# Fitting a nanobody to a Bradyrhizobium protease domain

The surface covered by this nanobody consisted mostly of loops, which presented acidic side chains, an exposed tryptophan and a stretch rich in glutamine and asparagine. It belonged to a Bradyrhizobium protein containing a ubiquitin-like protease family domain.

Target sequence: MNYEIGGERYTAVLGPKGPNDVHLIHHPRAADEAAPAPATSSHDRSGRALGATEWLGDEHIQRDYELLTQQLQVNHPNLAAGTRFVDPLIAFQLSWGAERDALSALQRIIYDRDDNDVAHFLFLPVNDAGATDPNGTHWSLLLIDRRPERQPVAYHYDSVQGHNDGPAERLAARLGVTFLQRAGMAPQQNGYDCGVFVVDGTRELVRRLAQGERPQDEPLHLDNLVANRQALRDRLRG

Starting nanobody: QVQLVESGGGLVQVGGSLRLSCVVSGSISSRYVLGWYRQAPGKRREMVADIFSNGYAIYAGSVKGRFTISRDNAKKTSYLQMNNVKPEDTGVYYCRLNSRGSYWGQGTQVTVSS

Predicted starting complex, target first:
């Protein structure tokens, strides 16, 4: 699976020891690659068609997070500068990779190009895949509120309540966040829309942040979220 | 090659009960979602129920409280208990397995007679 972190390209591969042996192959940008446009348009549109009842793969979430990043940079640049939509494979590496590699990946997420820690909000897809079962069956969403002058707090949104509590706790712990709360999320109405709840949940939380809402003593609950698979399908086409 | 074989379809009177079974054969991962979908004449195929490996089940609103999905992971089998059936439950019922891909059975006919 190919992805970008901080403008750099990587391929994630599993080593011989299973999901705890995740290796990132760095693909440096070279001037002799005649197509710099593929670096920003990034490959893979042909692999992003989404069926009416298909589970979202990491590539669908990654592509929609790329689209959301671009939209936020145009419409709300100050919020965009402080917000990160983390690639699902990087979130998996943060959860299960070696600690040194996970720390390196985290530092690339939270620092800007001038090495300032400016990431106030991290959105991370959570998958129930792990060391003993690399084939996950469920997506949920972790929002980490890292605003300065506050203790960091993680909020976990799951359209199958409780299902990903373990994976979410692990990811938060790997990121050094000691406060983890469940947040409300509307339950999914079928066995295949969990990834749609992740991307639409992210978009709704961003909309509320853009309107000035912030989590305080209560999370920003998503109990009334309406997941819209067709809107996602339309975005992924074009 | 993964195969799904449904059984238990047939004719049932309004208000009656019927139990569908789906047996999964072939090589598959340890985690997968099993489901039942149905297609009435002239309509789209719709989800009836899905069940995760840990037993968590999700139902379409039109069958909630009347139908129960269950699974036996050791036998790689899913069951759909259909109680208090209505004429609108008539259709072809398909077993579905979701993992990295989606696999379908060939379907079993359920006909609810008045």
């Amino acid at each position: 699976m190919n992805y970008e972190i901080g403008g750099e390209r990587y391929t994630a591969v599993l080593g011989p020891k299973g999901p705890n042996d995740v290796h990132l192959i760095h693909h440096p940008r070279a001037a002799d690659e005649a197509a710099p446009a593929p670096a920003t348009s990034s490959h893979d549109r042909s692999g992003r068609a989404l069926g009416a009842t298909e589970w979202l793969g990491d590539e669908h979430i990654q592509r929609d997070y790329e689209l959301l990043t671009q939209q936020l940079q145009v419409n709300h640049p100050n919020l965009a500068a402080g917000t990160r939509f983390v690639d699902p494979l990087i979130a998996f590496q943060l959860s299960w990779g070696a600690e040194r590699d996970a720390l390196s990946a985290l530092q690339r997420i939270i620092y800007d190009r001038d090495d300032n820690d400016v990431a106030h909000f991290l959105f991370l897809p959570v998958n129930d895949a792990g060391a003993t079962d690399p084939n996950g069956t469920h997506w949920s969403l972790l929002l980490i509120d890292r605003r300065p002058e506050r203790q960091p707090v993680a909020y976990h949104y799951d359209s199958v309540q409780g299902h990903n509590d373990g994976p979410a706790e692990r990811l938060a712990a790997r990121l050094g966040v000691t406060f983890l709360q469940r947040a409300g999320m509307a339950p999914q109405q079928n066995g295949y829309d969990c990834g749609v709840f992740v991307v639409d949940g992210t978009r709704e939380l961003v909309r509320r942040l853009a309107q000035g809402e912030r989590p305080q003593d209560e999370p920003l609950h998503l109990d009334n979220l309406v997941a819209n698979r067709q809107a996602l399908r339309d975005r992924l086409r074009g | 090659q993964v195969q799904l074989v449904e059984s238990g379809g047939g004719l049932v009177q309004v208000g009656g009960s019927l139990r569908l079974s789906c047996v999964v054969s072939g090589s598959i991962s340890s985690r997968y979602v099993l489901g039942w979908y149905r297609q009435a004449p002239g309509k789209r195929r719709e989800m009836v129920a899905d069940i995760f490996s840990n037993g968590y089940a999700i139902y379409a609103g039109s069958v909630k409280g009347r139908f129960t999905i269950s699974r036996d992971n050791a036998k790689k089998t899913s069951y759909l208990q259909m109680n208090n059936v209505k004429p609108e439950d008539t259709g072809v019922y398909y077993c579905r397995l979701n993992s990295r891909g989606s696999y379908w059975g060939q379907g079993t006919q359920v006909t609810v007679s008045s």

All structures and binding outcomes here were computed, and none was measured. Residues are numbered sequentially along each chain, without an antibody numbering scheme. Each round altered the baseline, meaning the best design up to that point.

## The interface around CDR1 and CDR2

Round 1 combined I58N in CDR2 with N98E in CDR3, and predicted affinity fell sharply. The binder's Ile58 had rested against target Gln188, Gln189 and Asn190, and its Asn98 against target Trp55. The variant could not be placed reliably, so its contacts were unknown. Losing a nonpolar surface or adding a charge beside the tryptophan could each have been responsible.

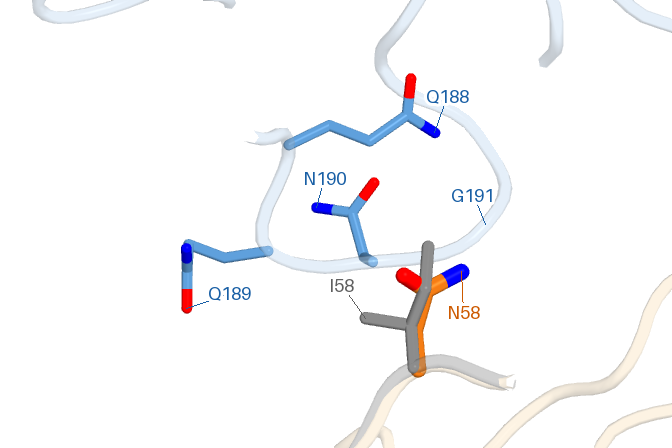
I58N laid onto the earlier pose near target Gln188 to Gly191, with the old side chain gray, the new one orange and target residues blue. Throughout, dashed lines are the polar contacts of just the one model drawn; the discussion ignores those that don't recur across predictions.

Round 2 introduced S29N and R31V in CDR1, giving a poorer predicted binder. Arg31 had formed salt bridges with target Asp128 and Asp133 and a hydrogen bond to the Asp128 backbone. In a shifted pose, valine merely lay against target Asp133 and Thr137, while binder position 29 remained peripheral. The lost charge pairing seemed the likelier cause.

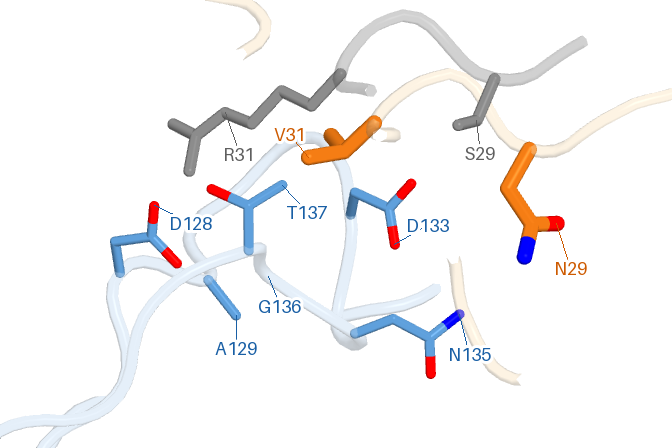
R31V and S29N near target Asp128, Asp133, Asn135 and Thr137.

With F52Y and Y56H in CDR2, round 3 ranked higher and became the baseline. Phe52 had leaned on target Val160. As the pose shifted, Tyr52 settled against target Thr137, His138 and His163 and hydrogen-bonded to His138 and Gln188. Binder His56 kept its predecessor's contact with Val160. The added hydroxyl plausibly suited these polar neighbours, although neither substitution was tested alone.

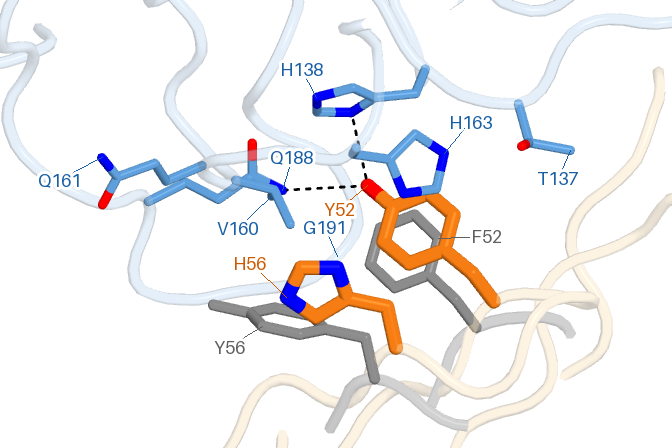
F52Y and Y56H among target His138, Val160, His163 and Gln188.

Round 4 paired Y52F with I58Q, and the modelled interface deteriorated badly, leaving no dependable pose. The binder gave up the hydroxyl that reached target His138 and Gln188, along with the nonpolar side chain at position 58. Since the starting design had accommodated Phe52, suspicion fell more on the glutamine.

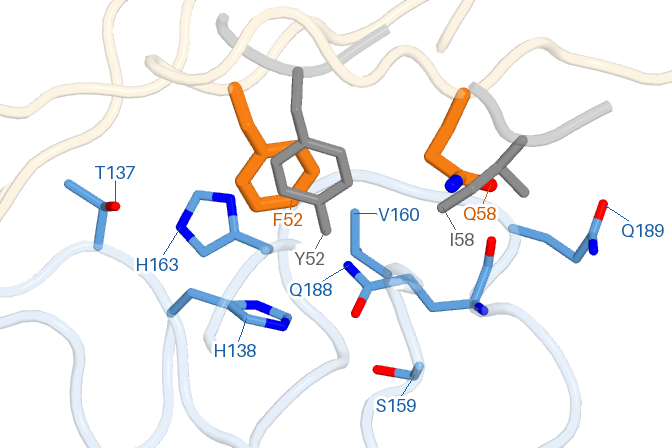
Y52F and I58Q near target His138, Val160, Gln188 and Gln189.

## Polar contacts across the three CDRs

S30N in CDR1 and D50E in CDR2 were predicted to weaken binding greatly in round 5. Binder Ser30 had hydrogen-bonded to target Asp133, and binder Asp50 to the backbone of target Gly191. Longer side chains may have overshot these partners, but no trustworthy structure emerged to show it.

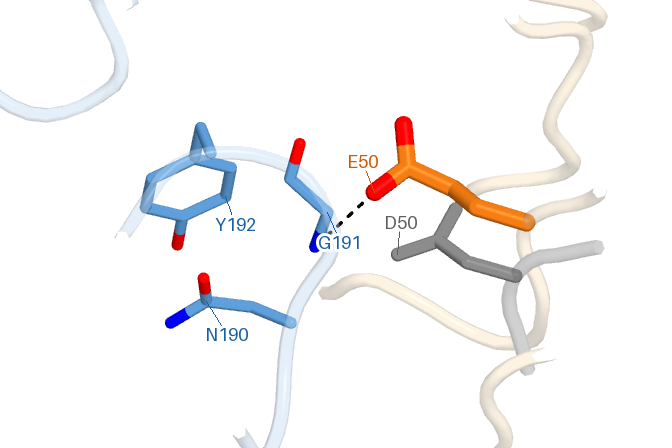
D50E beside target Asn190, Gly191 and Tyr192.

Round 6, carrying S29Q in CDR1 and R96L in CDR3, ranked far lower. Ser29 had been in contact with target Asn135, while Arg96 had hydrogen-bonded to target Thr53, including its backbone. A leucine side chain cannot make such bonds, which may explain why the model found no convincing placement.

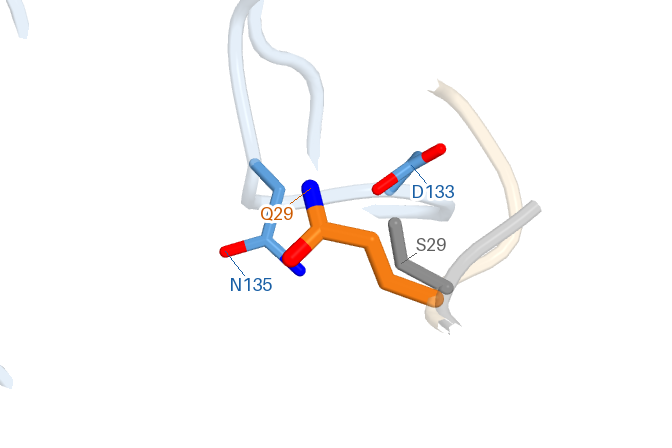
S29Q laid onto the earlier pose beside target Asp133 and Asn135.

In round 7, D50E came with R100M in CDR3, and predicted affinity dropped steeply, again without a reliable pose. Binder Arg100 had no stable partner in this baseline, whereas Asp50 bonded to target Gly191. Together with round 5, this suggested that glutamate was too long for position 50, without proving it.

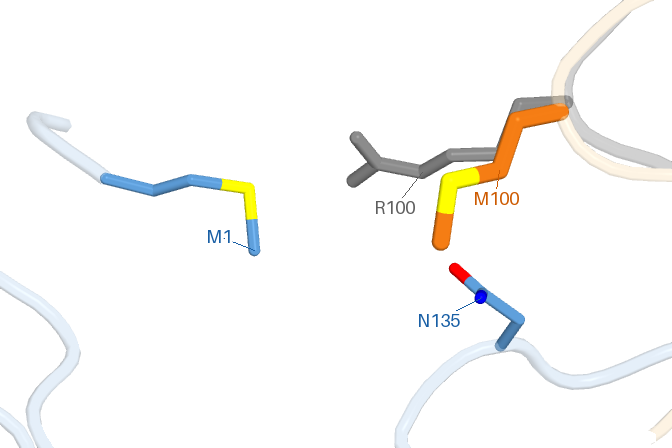
R100M laid onto the earlier pose, with target Met1 and Asn135.

## The Gln188 to Gly191 loop and the Trp55 side

Round 8 made a single CDR2 substitution, I58F, which produced a much better predicted binder and was carried forward. Phenylalanine kept isoleucine's contacts with target Gln188, Gln189 and Asn190 and also reached Val160 and Gly191. A flat ring can lie along backbone and amide groups, and this broader coverage apparently outweighed the loss of contact between binder Tyr37 and target Tyr192, and between binder Tyr52 and target Thr137.

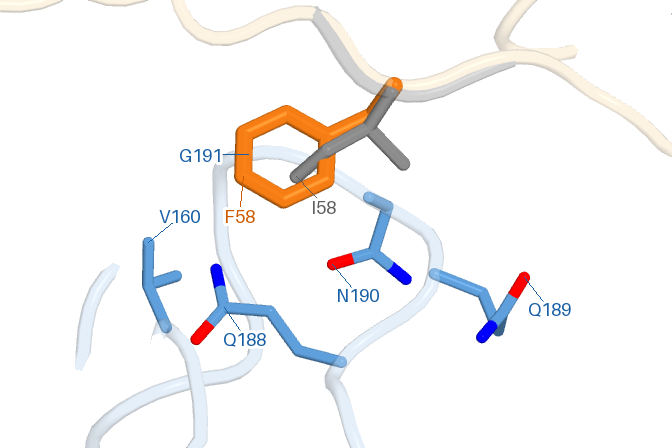
I58F against target Val160 and Gln188 to Gly191, with the old binder laid onto the new pose.

The CDR1 substitutions R31K and V33I improved the modelled interface in round 9, and both joined the baseline. Lys31 retained the salt bridge and backbone hydrogen bond to target Asp128 but let go of Asp133. Ile33 touched target Thr137, whereas valine had touched Trp55. In CDR3, Arg100 left target Asn135 and formed salt bridges with Asp58 and Glu59. The gain may therefore have arisen partly away from the substituted positions.

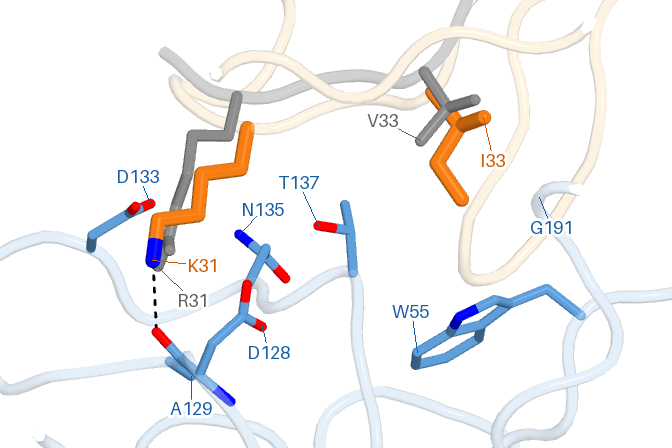
R31K and V33I near target Trp55, Asp128, Asp133 and Thr137.

## The histidine patch and the acidic residues

Round 10 tried Y52Q with R100N and ranked much lower, with no credible pose. Binder Tyr52 had combined hydrogen bonds to target His138 and Gln188 with packing against His138, His163 and Gly191. Glutamine could offer hydrogen bonds but no ring, and the neutral Asn100 could not form salt bridges with target Asp58 and Glu59.

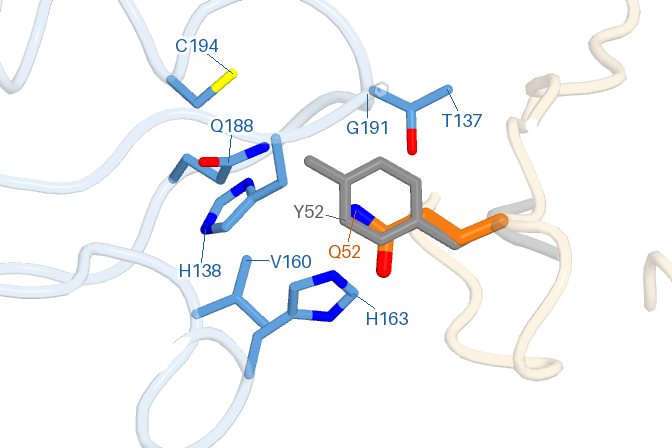
Y52Q laid onto the earlier pose near target His138, His163, Gln188 and Gly191.

When round 11 coupled Y52Q with S99L in CDR3, predicted affinity also fell a long way. Binder Ser99 had only grazed target Trp55, Gly136 and Thr137, and the variant's placement was uncertain. Leucine might have crowded that spot, but the loss of the Tyr52 ring, shared with round 10, was the simpler explanation.

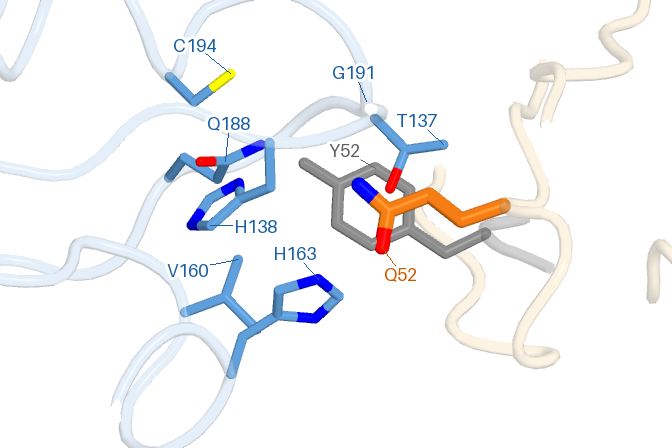
Y52Q among target Thr137, His138, His163 and Gln188.

Round 12 brought together S30P and F58V, yielding a far poorer predicted binder. Pro30 lost serine's hydrogen bond to target Asp133. Val58 still met target Gln188 to Asn190 but fell short of Val160 and Gly191, and the binder's framework residue Lys64 lost its hydrogen bond to Gln189. New contacts, including a bond from binder His56 to target His163, evidently did not compensate.

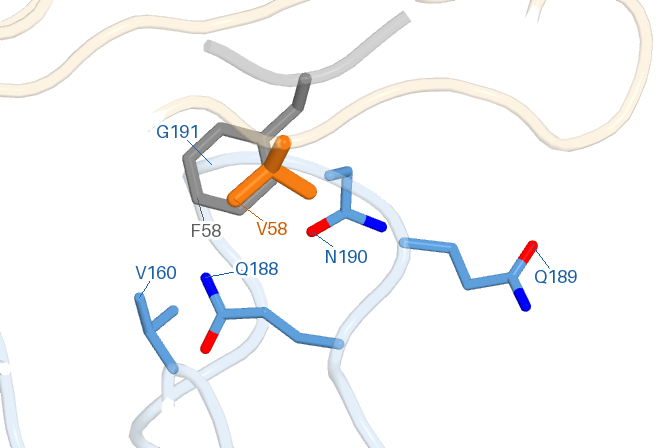
F58V beside target Val160 and Gln188 to Gly191.

## CDR1 between Asp128 and Thr137

K31S and I33V, in round 13, were predicted to weaken binding. Ser31 hydrogen-bonded to target Asp133 in place of lysine's interactions with Asp128, and Val33 returned to target Trp55. Binder Arg100 moved back to target Asn135, abandoning Asp58 and Glu59. This partial reversal of round 9 hinted that position 33 influenced how CDR3 sat, though the lost charge at 31 could also have mattered.

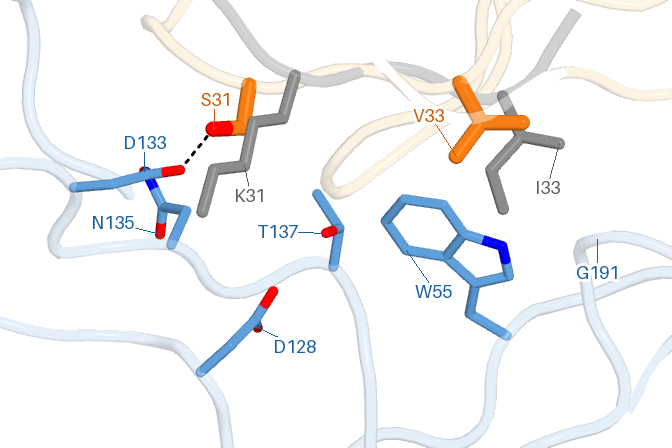
K31S and I33V near target Trp55, Asp128, Asp133 and Thr137.

Round 14 tested I33F alone, and the modelled interface deteriorated severely. Isoleucine had fitted against target Thr137, whereas the phenylalanine variant had no well-defined pose. Since valine and isoleucine were both accommodated here, the ring was probably too bulky.

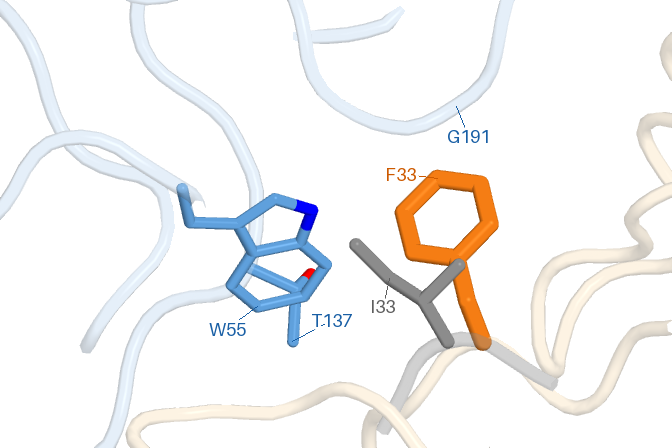
I33F near target Trp55, Thr137 and Gly191.

## The complete interface

The best design was the one from round 9, carrying R31K, V33I, F52Y, Y56H and I58F. It ranked far above the starting nanobody, and its interface was predicted with confidence.

Final nanobody: QVQLVESGGGLVQVGGSLRLSCVVSGSISSKYILGWYRQAPGKRREMVADIYSNGHAFYAGSVKGRFTISRDNAKKTSYLQMNNVKPEDTGVYYCRLNSRGSYWGQGTQVTVSS

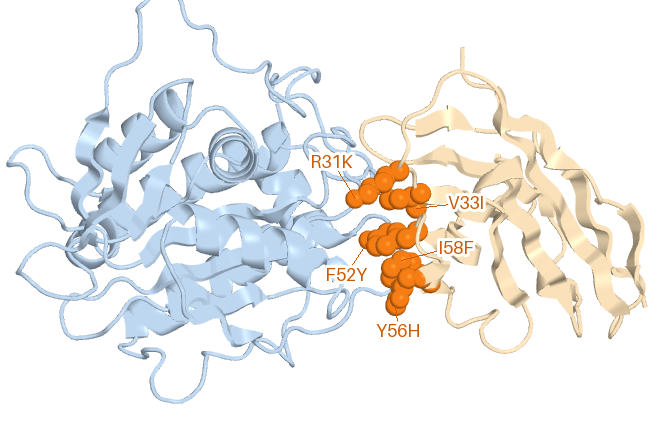
The final complex, with the target pale blue, the binder pale orange and the side chains that differ from the start as orange spheres.

The predictions favored an aromatic CDR2. The clearest case was phenylalanine at binder position 58, spanning target Val160 and Gln188 to Gly191. Beside it, they favored Tyr52 for its ring and its hydrogen bonds to target His138 and Gln188, with His56 against Val160.

Around that core, the preferred binder placed positive charges at 31, facing target Asp128, and at 100, facing Asp58 and Glu59. It had a medium-sized aliphatic residue at 33. It also kept Ser30, Asp50 and Arg96 for hydrogen bonds to target Asp133, Gly191 and Thr53, respectively.

The predictions argued directly against phenylalanine at binder position 33. On the weaker evidence of paired substitutions, they also disfavored small or polar residues at 58, glutamine at 52, glutamate at 50 and the loss of positive charge at 31, 96 or 100.